# Designing a nanobody against a complex I assembly factor

The surface this nanobody covers combines a stretch of beta strand, one face of a helix and the loops around them, with hydrophobic and charged side chains close together. It belongs to NADH dehydrogenase [ubiquinone] 1 alpha subcomplex assembly factor 3 from Hyphomicrobiales. All structures and gains or losses in binding described here are computed, and none has been checked by experiment.

Target sequence: MAERPSTPFLPRQVPVGGYSERFFHFAGMSHDGSLLALPSGMSAWPVESFSALTTSDLAPVIAEARAFDLLILGTGRDPAHLPERMKVALRNAGIRFELMPTPAAASTYNILLGEGRPVAAALIAF

Starting nanobody: QVQLVESGGGLVQVGGSLRLSCVVSGSDSSLFMIGWYRQAPGKRREMVADIFLSGYTFYAGSVKGRFTISRDNAKKTSYLQMNNVKPEDTGVYYCRLILGELYWGQGTQVTVSS

Co-folded model of the target and the binder:
Amino acid sequence: MAERPSTPFLPRQVPVGGYSERFFHFAGMSHDGSLLALPSGMSAWPVESFSALTTSDLAPVIAEARAFDLLILGTGRDPAHLPERMKVALRNAGIRFELMPTPAAASTYNILLGEGRPVAAALIAF
Amino acid sequence: QVQLVESGGGLVQVGGSLRLSCVVSGSDSSLFMIGWYRQAPGKRREMVADIFLSGYTFYAGSVKGRFTISRDNAKKTSYLQMNNVKPEDTGVYYCRLILGELYWGQGTQVTVSS
């Protein structure tokens, strides 16, 4: 099945100014649903929940692997484990990654971004 | 109340070694990112090393190959092994934790003598 092309909401990363339930707030916008904060910009991540995550959903992140040093993966409400096949896919792309609940992930991303660190975030909404 | 307590600072001769410890208390949560920063007199606080829960590490170029950061998750402790120290390593070393928010320790003095 052909993958949907993604146009970023913004052409650069910005801090996630807030998160309330299903909405991410950034740059005066509110986004309902999961969010990608990649070096190329802020965009929708069409992943309904962490349990629905597939390896192909990681493709946008893997495509930009050379542009960041660390992926912060927000797992939703609770801590979660990534299936081994997905860990292998990230490692084969040379991606260092850290899993944490989405509110903590957004905060960690903001801190690292503010320090000028090359970071990416993939945040599951809950 | 989250608290970070550094220890192990002191006087060390050029070319010598020193091991710093940072013990985190007051949290039941996993400690996602622990780092070490330093501040020399008259200079800005700078990153020395970071270690993530997953074990990934990052180092400032000036210490890479000489310093090693590690962590013991069961003890909620981070260590900074400082080898082949130089006069430029003199300063106050601070432990930093990212756990939803930023937390800092009180600092421990490292003085490298000739």
């Amino acid at each position: 099945m052909a993958e949907r092309p993604s146009t970023p909401f913004l052409p650069r990363q910005v801090p996630v100014g807030g998160y309330s339930e299903r909405f991410f707030h950034f740059a005066g916008m509110s986004h309902d649903g999961s969010l990608l904060a990649l070096p190329s910009g802020m965009s929708a991540w069409p992943v309904e929940s962490f349990s629905a995550l597939t390896t192909s959903d990681l493709a946008p992140v893997i495509a930009e692997a050379r542009a960041f040093d660390l992926l912060i993966l927000g797992t939703g409400r609770d801590p979660a484990h990534l299936p081994e096949r997905m860990k292998v896919a990230l490692r084969n792309a040379g991606i260092r990654f850290e899993l944490m609940p989405t509110p903590a992930a957004a905060s960690t991303y903001n801190i690292l971004l503010g320090e000028g660190r090359p970071v990416a975030a993939a945040l599951i909404a809950f | 109340q989250v608290q970070l307590v550094e220890s192990g600072g002191g006087l060390v001769q050029v070319g010598g070694s020193l091991r710093l410890s940072c013990v985190v208390s007051g949290s039941d949560s996993s400690l996602f990112m622990i780092g070490w920063y330093r501040q020399a007199p008259g200079k800005r606080r700078e990153m020395v090393a970071d270690i993530f829960l997953s074990g990934y590490t990052f180092y400032a170029g000036s210490v890479k190959g000489r310093f090693t950061i590690s962590r013991d998750n069961a003890k909620k402790t981070s260590y900074l092994q400082m080898n082949n120290v130089k006069p430029e390593d003199t300063g106050v070393y601070y432990c930093r934790l990212i756990l939803g928010e930023l937390y800092w320790g009180q600092g421990t003095q490292v003085t490298v003598s000739s």

Residues are numbered sequentially along each chain, not by an antibody scheme. Both chains have an R96, so it matters which is meant. Mutations are always in the binder, and each variant is built on the best design so far and compared with it.

## CDR2 and the target's strand

What happens when S54N puts an amide in CDR2?

The variant is predicted to bind worse, so the starting design stays. Binder S54 hydrogen-bonds to target E98 through both backbone and side chain. Asparagine keeps these bonds, packs against E98 and also bonds to the backbone of target F97, so the contacts do not explain the decline.

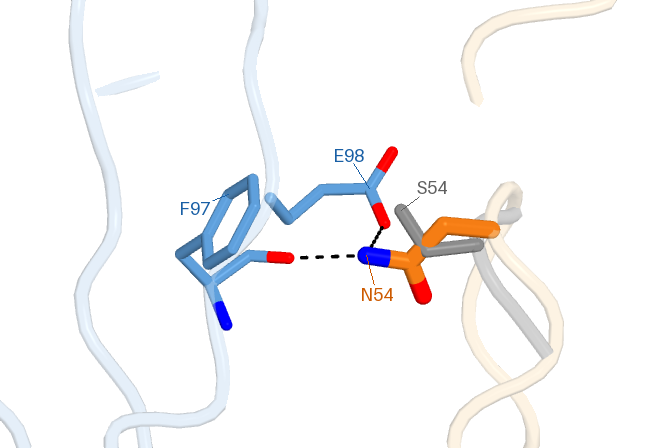
S54N beside target F97 and E98, with the old side chain gray, the new one orange and target residues blue. Only one of the repeated predictions is pictured each time, with dashes for its possible hydrogen bonds; only those that persist from model to model count as bonds in the text.

How does the binder respond to F58K/L102E, in CDR2 and CDR3?

The predicted effect is strongly negative, and no reliable pose emerges. Binder F58 had rested against target D69 and R96, and binder L102 against target I111. Lysine may be repelled by the target's R96, and glutamate is a poor partner for isoleucine, but either mutation could be responsible.

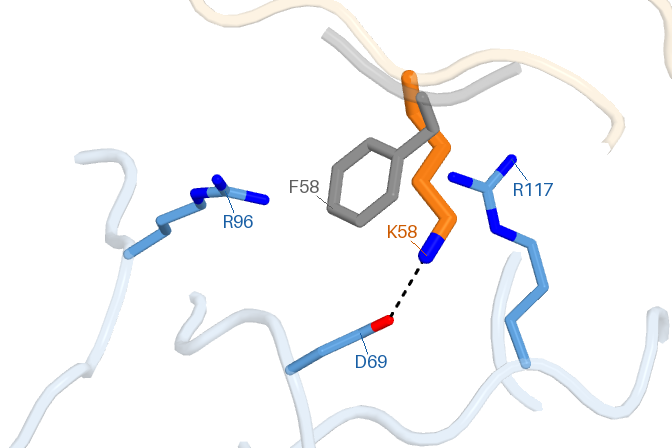
F58K with target D69, R96 and R117.

What does Y56F/F58M do to two aromatic positions in CDR2?

This pair is predicted to bind worse. Without its hydroxyl, binder residue 56 still lies against target R96 but loses F97. Methionine at 58 leaves target D69 and R96 and only grazes R117. Binder F32 and M33 also lose target M100 and L112, suggesting that the looser packing spreads beyond CDR2.

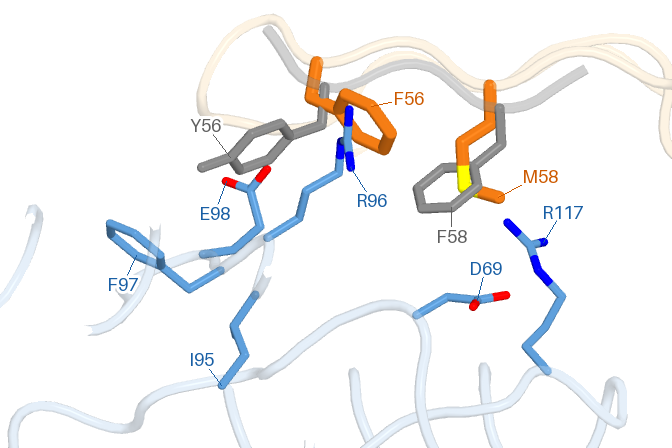
Y56F/F58M with target D69, I95, R96, F97, E98 and R117.

## CDR1 and the region facing the helix

What follows from I34M, at the end of CDR1?

The predicted effect is positive, and I34M is carried forward. Neither side chain makes steady contact with the target, but nearby binder F32 now reaches target P101 and A104 as well as M100. Methionine may act indirectly, adjusting how the nanobody's interior supports the loop.

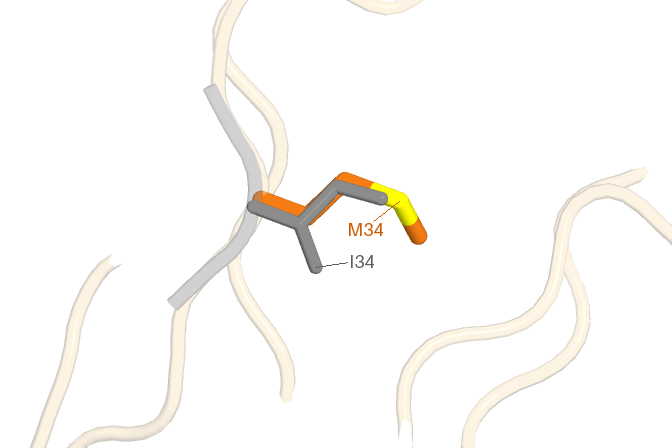
I34M, with no target residue close enough to be drawn.

How does S54D/R96W, spanning CDR2 and CDR3, fare?

It is predicted to bind far worse and cannot be placed on the target with confidence. Binder R96 had formed a salt bridge with target E115, despite lying near the positive target R117. Tryptophan cannot replace that charge pair, and aspartate at 54 would bring a negative charge toward target E98. Both are plausible liabilities.

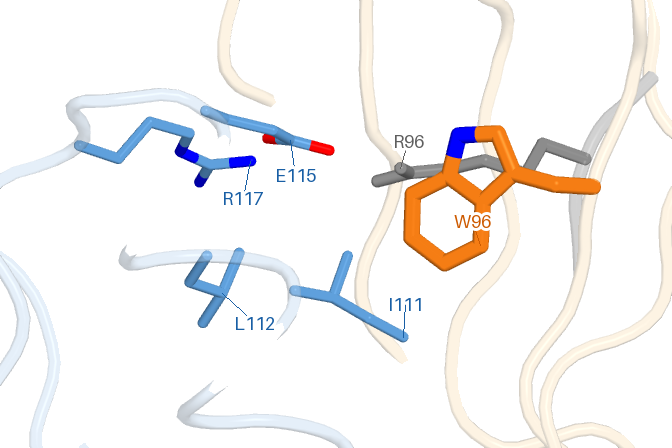
R96W with target I111, L112, E115 and R117.

And R96Y on its own?

The predicted effect is again strongly negative, with no dependable pose. This time the loss traces to binder position 96 alone. Tyrosine can donate a hydrogen bond but has no positive charge, which suggests that the salt bridge to target E115 outweighs any repulsion from R117.

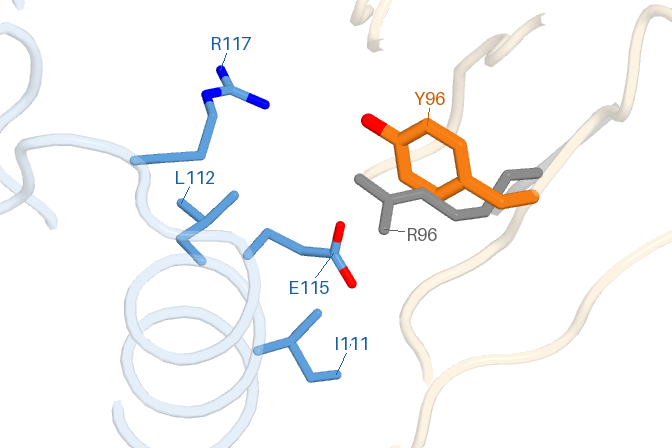
R96Y with target I111, L112, E115 and R117.

What is the effect of I98N, a polar substitution in CDR3?

Predicted binding is about the same, and the mutation is not kept. Binder I98 packs against target T108 and I111, whereas asparagine hydrogen-bonds to S107, T108 and the backbone of A104. The pose shifts: binder M33 meets target T108, and binder M47 and D50 approach E115, the latter bringing like charges together. CDR2 loses some hold on target residues 96 to 98, so gains and losses may cancel.

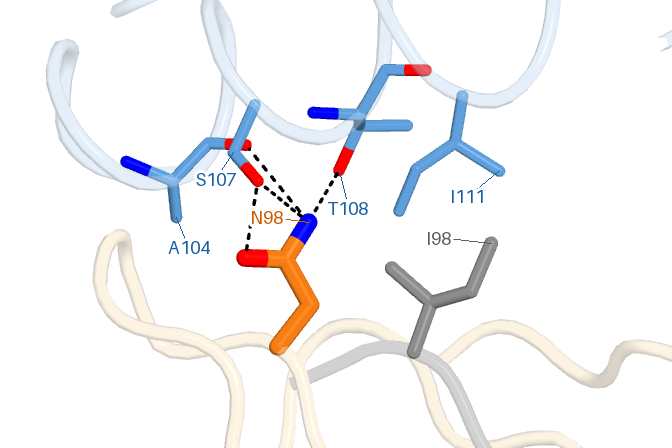
I98N with target A104, S107, T108 and I111.

What comes of D50G/L102M, in CDR2 and CDR3?

The binder is predicted to bind worse. Glycine removes the salt bridge from binder D50 to target R117, and methionine only brushes target I111. The pose moves, gaining some packing but losing binder Y37's hydrogen bond to target E115 and CDR1's contacts with A104 and L112. The missing charge pair is a likely cost, though the two mutations are not separated.

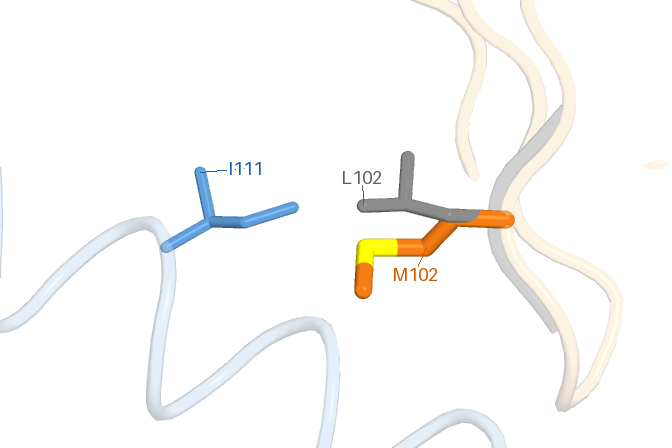
L102M near target I111, with the old binder laid onto the new pose.

What happens with two lysines in CDR3, R96K/I98K?

The predicted effect is strongly negative, and the pose becomes uncertain. Lysine at binder position 96 keeps the charge but lacks arginine's reach and forked hydrogen-bonding group. Lysine at 98 puts a charge where isoleucine met target T108 and I111. Since they arrive together, this does not show whether lysine alone could serve at 96.

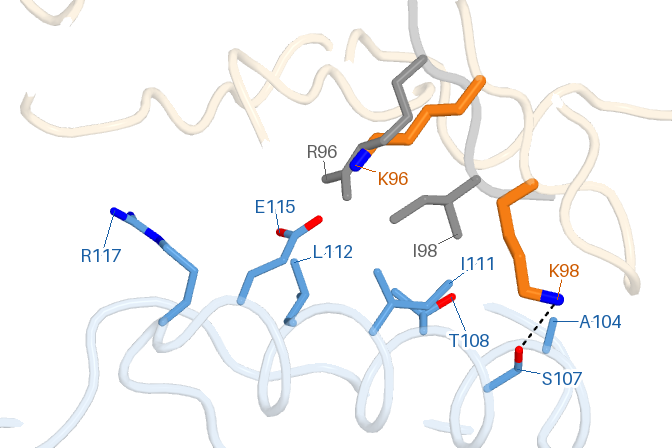
R96K/I98K with target A104, S107, T108, I111, L112, E115 and R117.

How does a larger side chain, L102W, fare in CDR3?

It is predicted to bind worse. Leucine touched target I111, while tryptophan also covers S107 and T108 and bonds to the S107 backbone. Some packing appears elsewhere, but CDR1 loses target A104 and L112, and binder S54 loses its backbone bond to E98. The bulky ring may gain local contact at the expense of the overall fit.

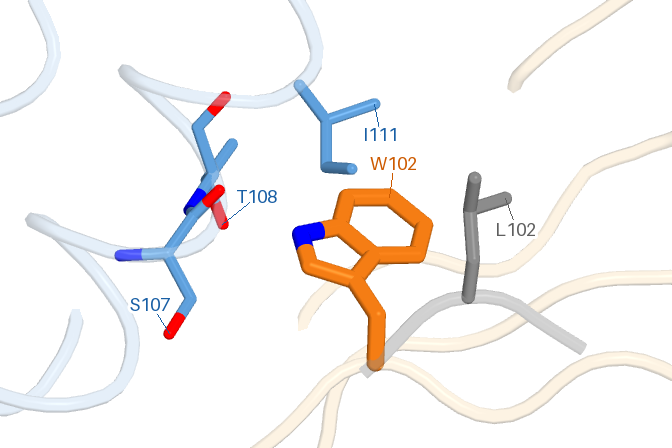
L102W with target S107, T108 and I111.

What does D50Y/G100E do, across CDR2 and CDR3?

The predicted effect is strongly negative. Tyrosine at binder position 50 packs against target I111, L112 and E115 and hydrogen-bonds to E115, but gives up the R117 salt bridge. Glutamate at 100 loses glycine's backbone bond to target S107 and hardly touches the target. The pose shifts, and binder S54 and Y56 lose contacts with the strand, losses that the new packing apparently cannot offset.

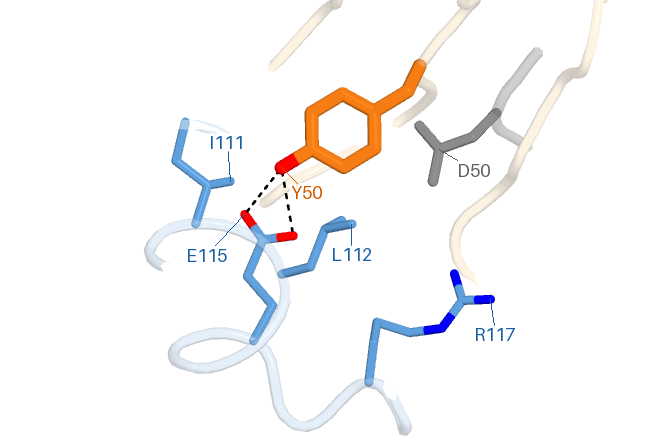
D50Y with target I111, L112, E115 and R117.

## CDR2 and its neighboring loops

What is the result of two valines, F58V/L102V?

The variant is predicted to bind worse. Binder V102 still meets target I111, but V58 leaves L70 and R96 and just skims R117. Binder Y56 trades target F97 for L70, binder Y37 switches from E115 to R117, and binder T57 loses its backbone bond to target R96. The contacts point toward the missing ring at 58, without isolating it.

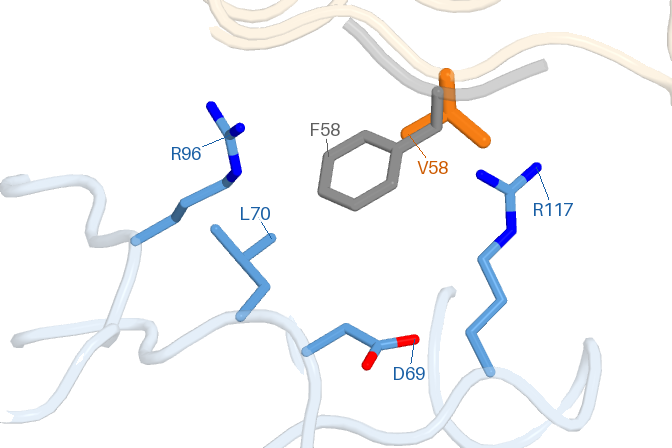
F58V with target D69, L70, R96 and R117.

And two asparagines, S54N/R96N?

Predicted binding is far worse, with no trustworthy pose. S54N was unfavorable by itself in the starting design, and asparagine at binder position 96 is too short and uncharged to reproduce the salt bridge with target E115. The result fits the other replacements of this arginine.

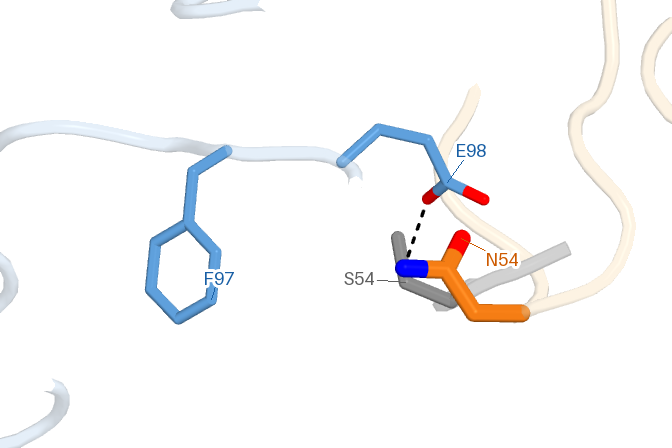
S54N with target F97 and E98.

How does F52R, in CDR2, affect binding?

The predicted effect is strongly negative, and the complex cannot be modelled confidently. Binder F52 packs against target L70 and E98. Although arginine might seem a natural partner for the glutamate, the site also has hydrophobic L70 and positive R117 nearby, and probably accommodates a long, charged side chain poorly.

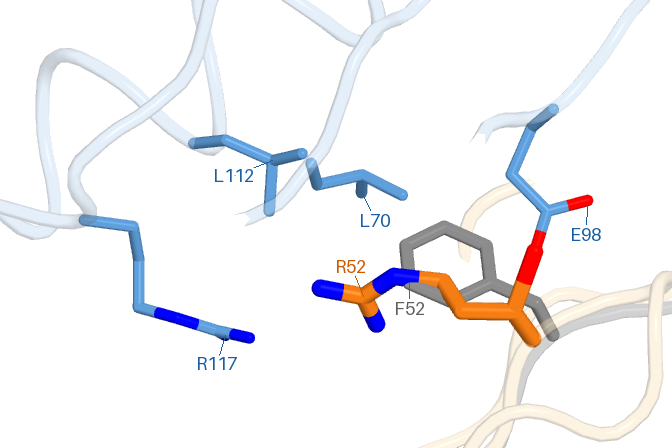
F52R with target L70, E98, L112 and R117.

What happens when F52H/F58D replaces two CDR2 phenylalanines?

The predicted effect is roughly neutral, so the best design so far still carries only I34M. Histidine keeps contact with target L70 but not E98, and aspartate exchanges packing for a salt bridge with target R96. Binder F32 moves from target P101 and A104 to E98 and T108, while binder Y56 gains a bond to the F97 backbone and T57 loses its bond to target R96. The new charge pair may compensate for the lost ring at 58.

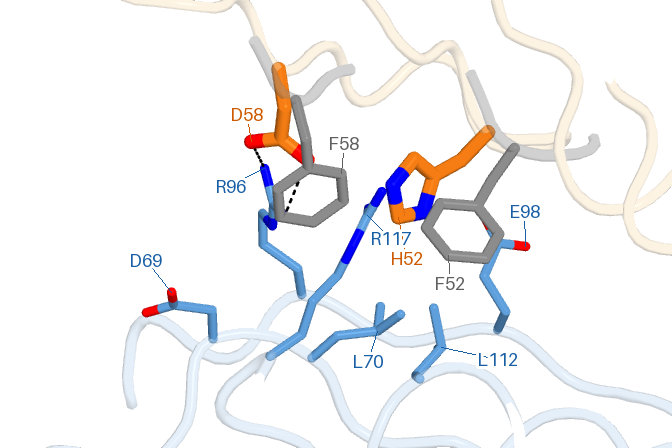
F52H/F58D with target D69, L70, R96, E98, L112 and R117.

What does F32Y/M33I bring to CDR1?

This variant is predicted to bind better and becomes the best design so far. Tyrosine keeps target M100 but loses P101 and A104, and isoleucine only lightly touches T108 and L112, where methionine had packed against L112. The new contacts lie in CDR2: binder L53 bonds through its backbone to target E98, and binder S54 bonds to the F97 backbone. Better seating along the strand may explain the gain, which cannot be assigned to either mutation alone.

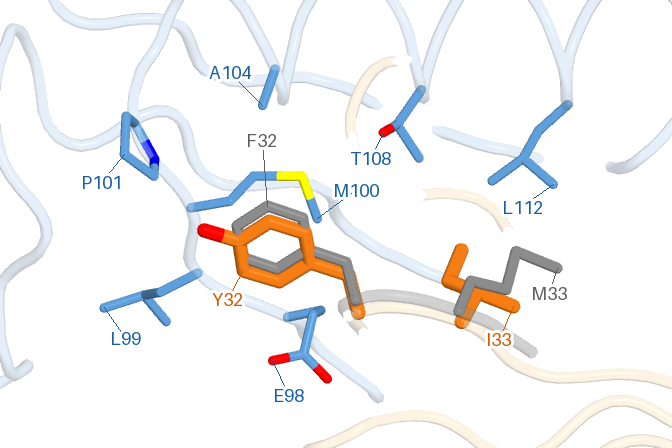
F32Y/M33I with target E98, L99, M100, P101, A104, T108 and L112.

How does F52L, in CDR2, fare on that background?

The predicted effect is positive, and F52L is kept. Leucine stays against target E98 but lets go of L70, and binder Y32 now packs on E98 too. A smaller, uncharged side chain may leave room for CDR1 to settle against the strand.

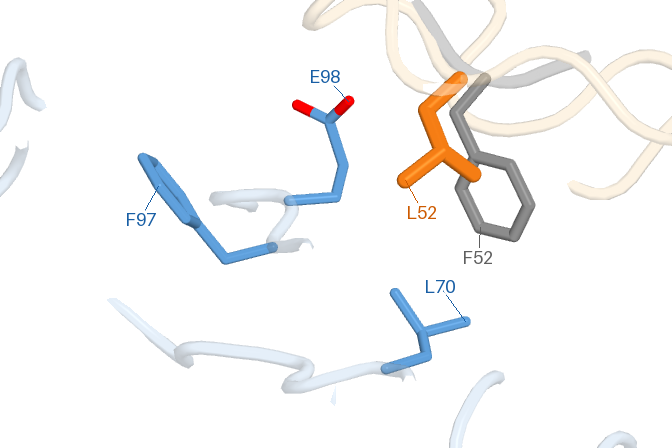
F52L with target L70, F97 and E98.

## What this target wants from a binder

The best design overall carries F32Y/M33I/I34M/F52L. It is predicted to bind far better than the starting nanobody, and its interface is modelled with confidence.

Final sequence: QVQLVESGGGLVQVGGSLRLSCVVSGSDSSLYIMGWYRQAPGKRREMVADILLSGYTFYAGSVKGRFTISRDNAKKTSYLQMNNVKPEDTGVYYCRLILGELYWGQGTQVTVSS

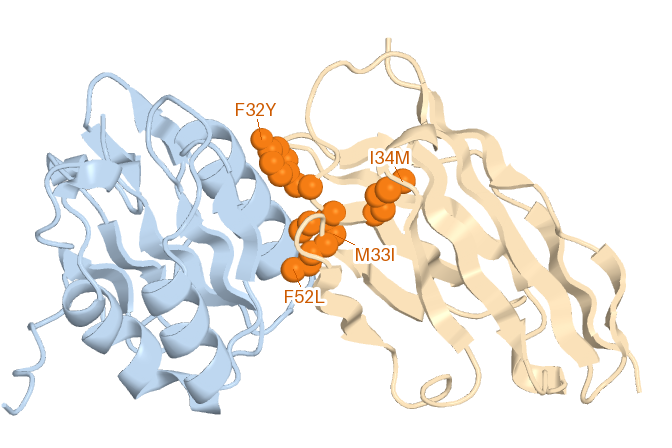
The whole final complex, with the target pale blue, the binder pale orange and side chains that differ from the start as orange spheres.

The predictions favor keeping two charge pairs: binder R96 with target E115, which binder Y37 also hydrogen-bonds, and binder D50 with target R117. Every variant replacing either binder residue ranks lower, although only R96Y tests such a change alone.

Along target residues 96 to 98, they favor hydrogen bonds from binder L53, S54 and T57, with a small serine at 54, leucine at 52 and aromatic packing from Y56 and F58. Aspartate at 58 is tolerated in company with histidine at 52. In CDR1, they favor Y32 against target E98 and M100, together with I33 and the indirectly acting M34.

On the helix, they favor medium-sized hydrophobic side chains, binder I98 and L102, against target T108 and I111, though asparagine at 98 does about as well. They argue against arginine at 52, asparagine at 54, tryptophan at 102 and the tested combinations that add charges to CDR3. Extra contacts at one position are not enough: the predicted gains come from modest changes that keep both the strand and the helix engaged.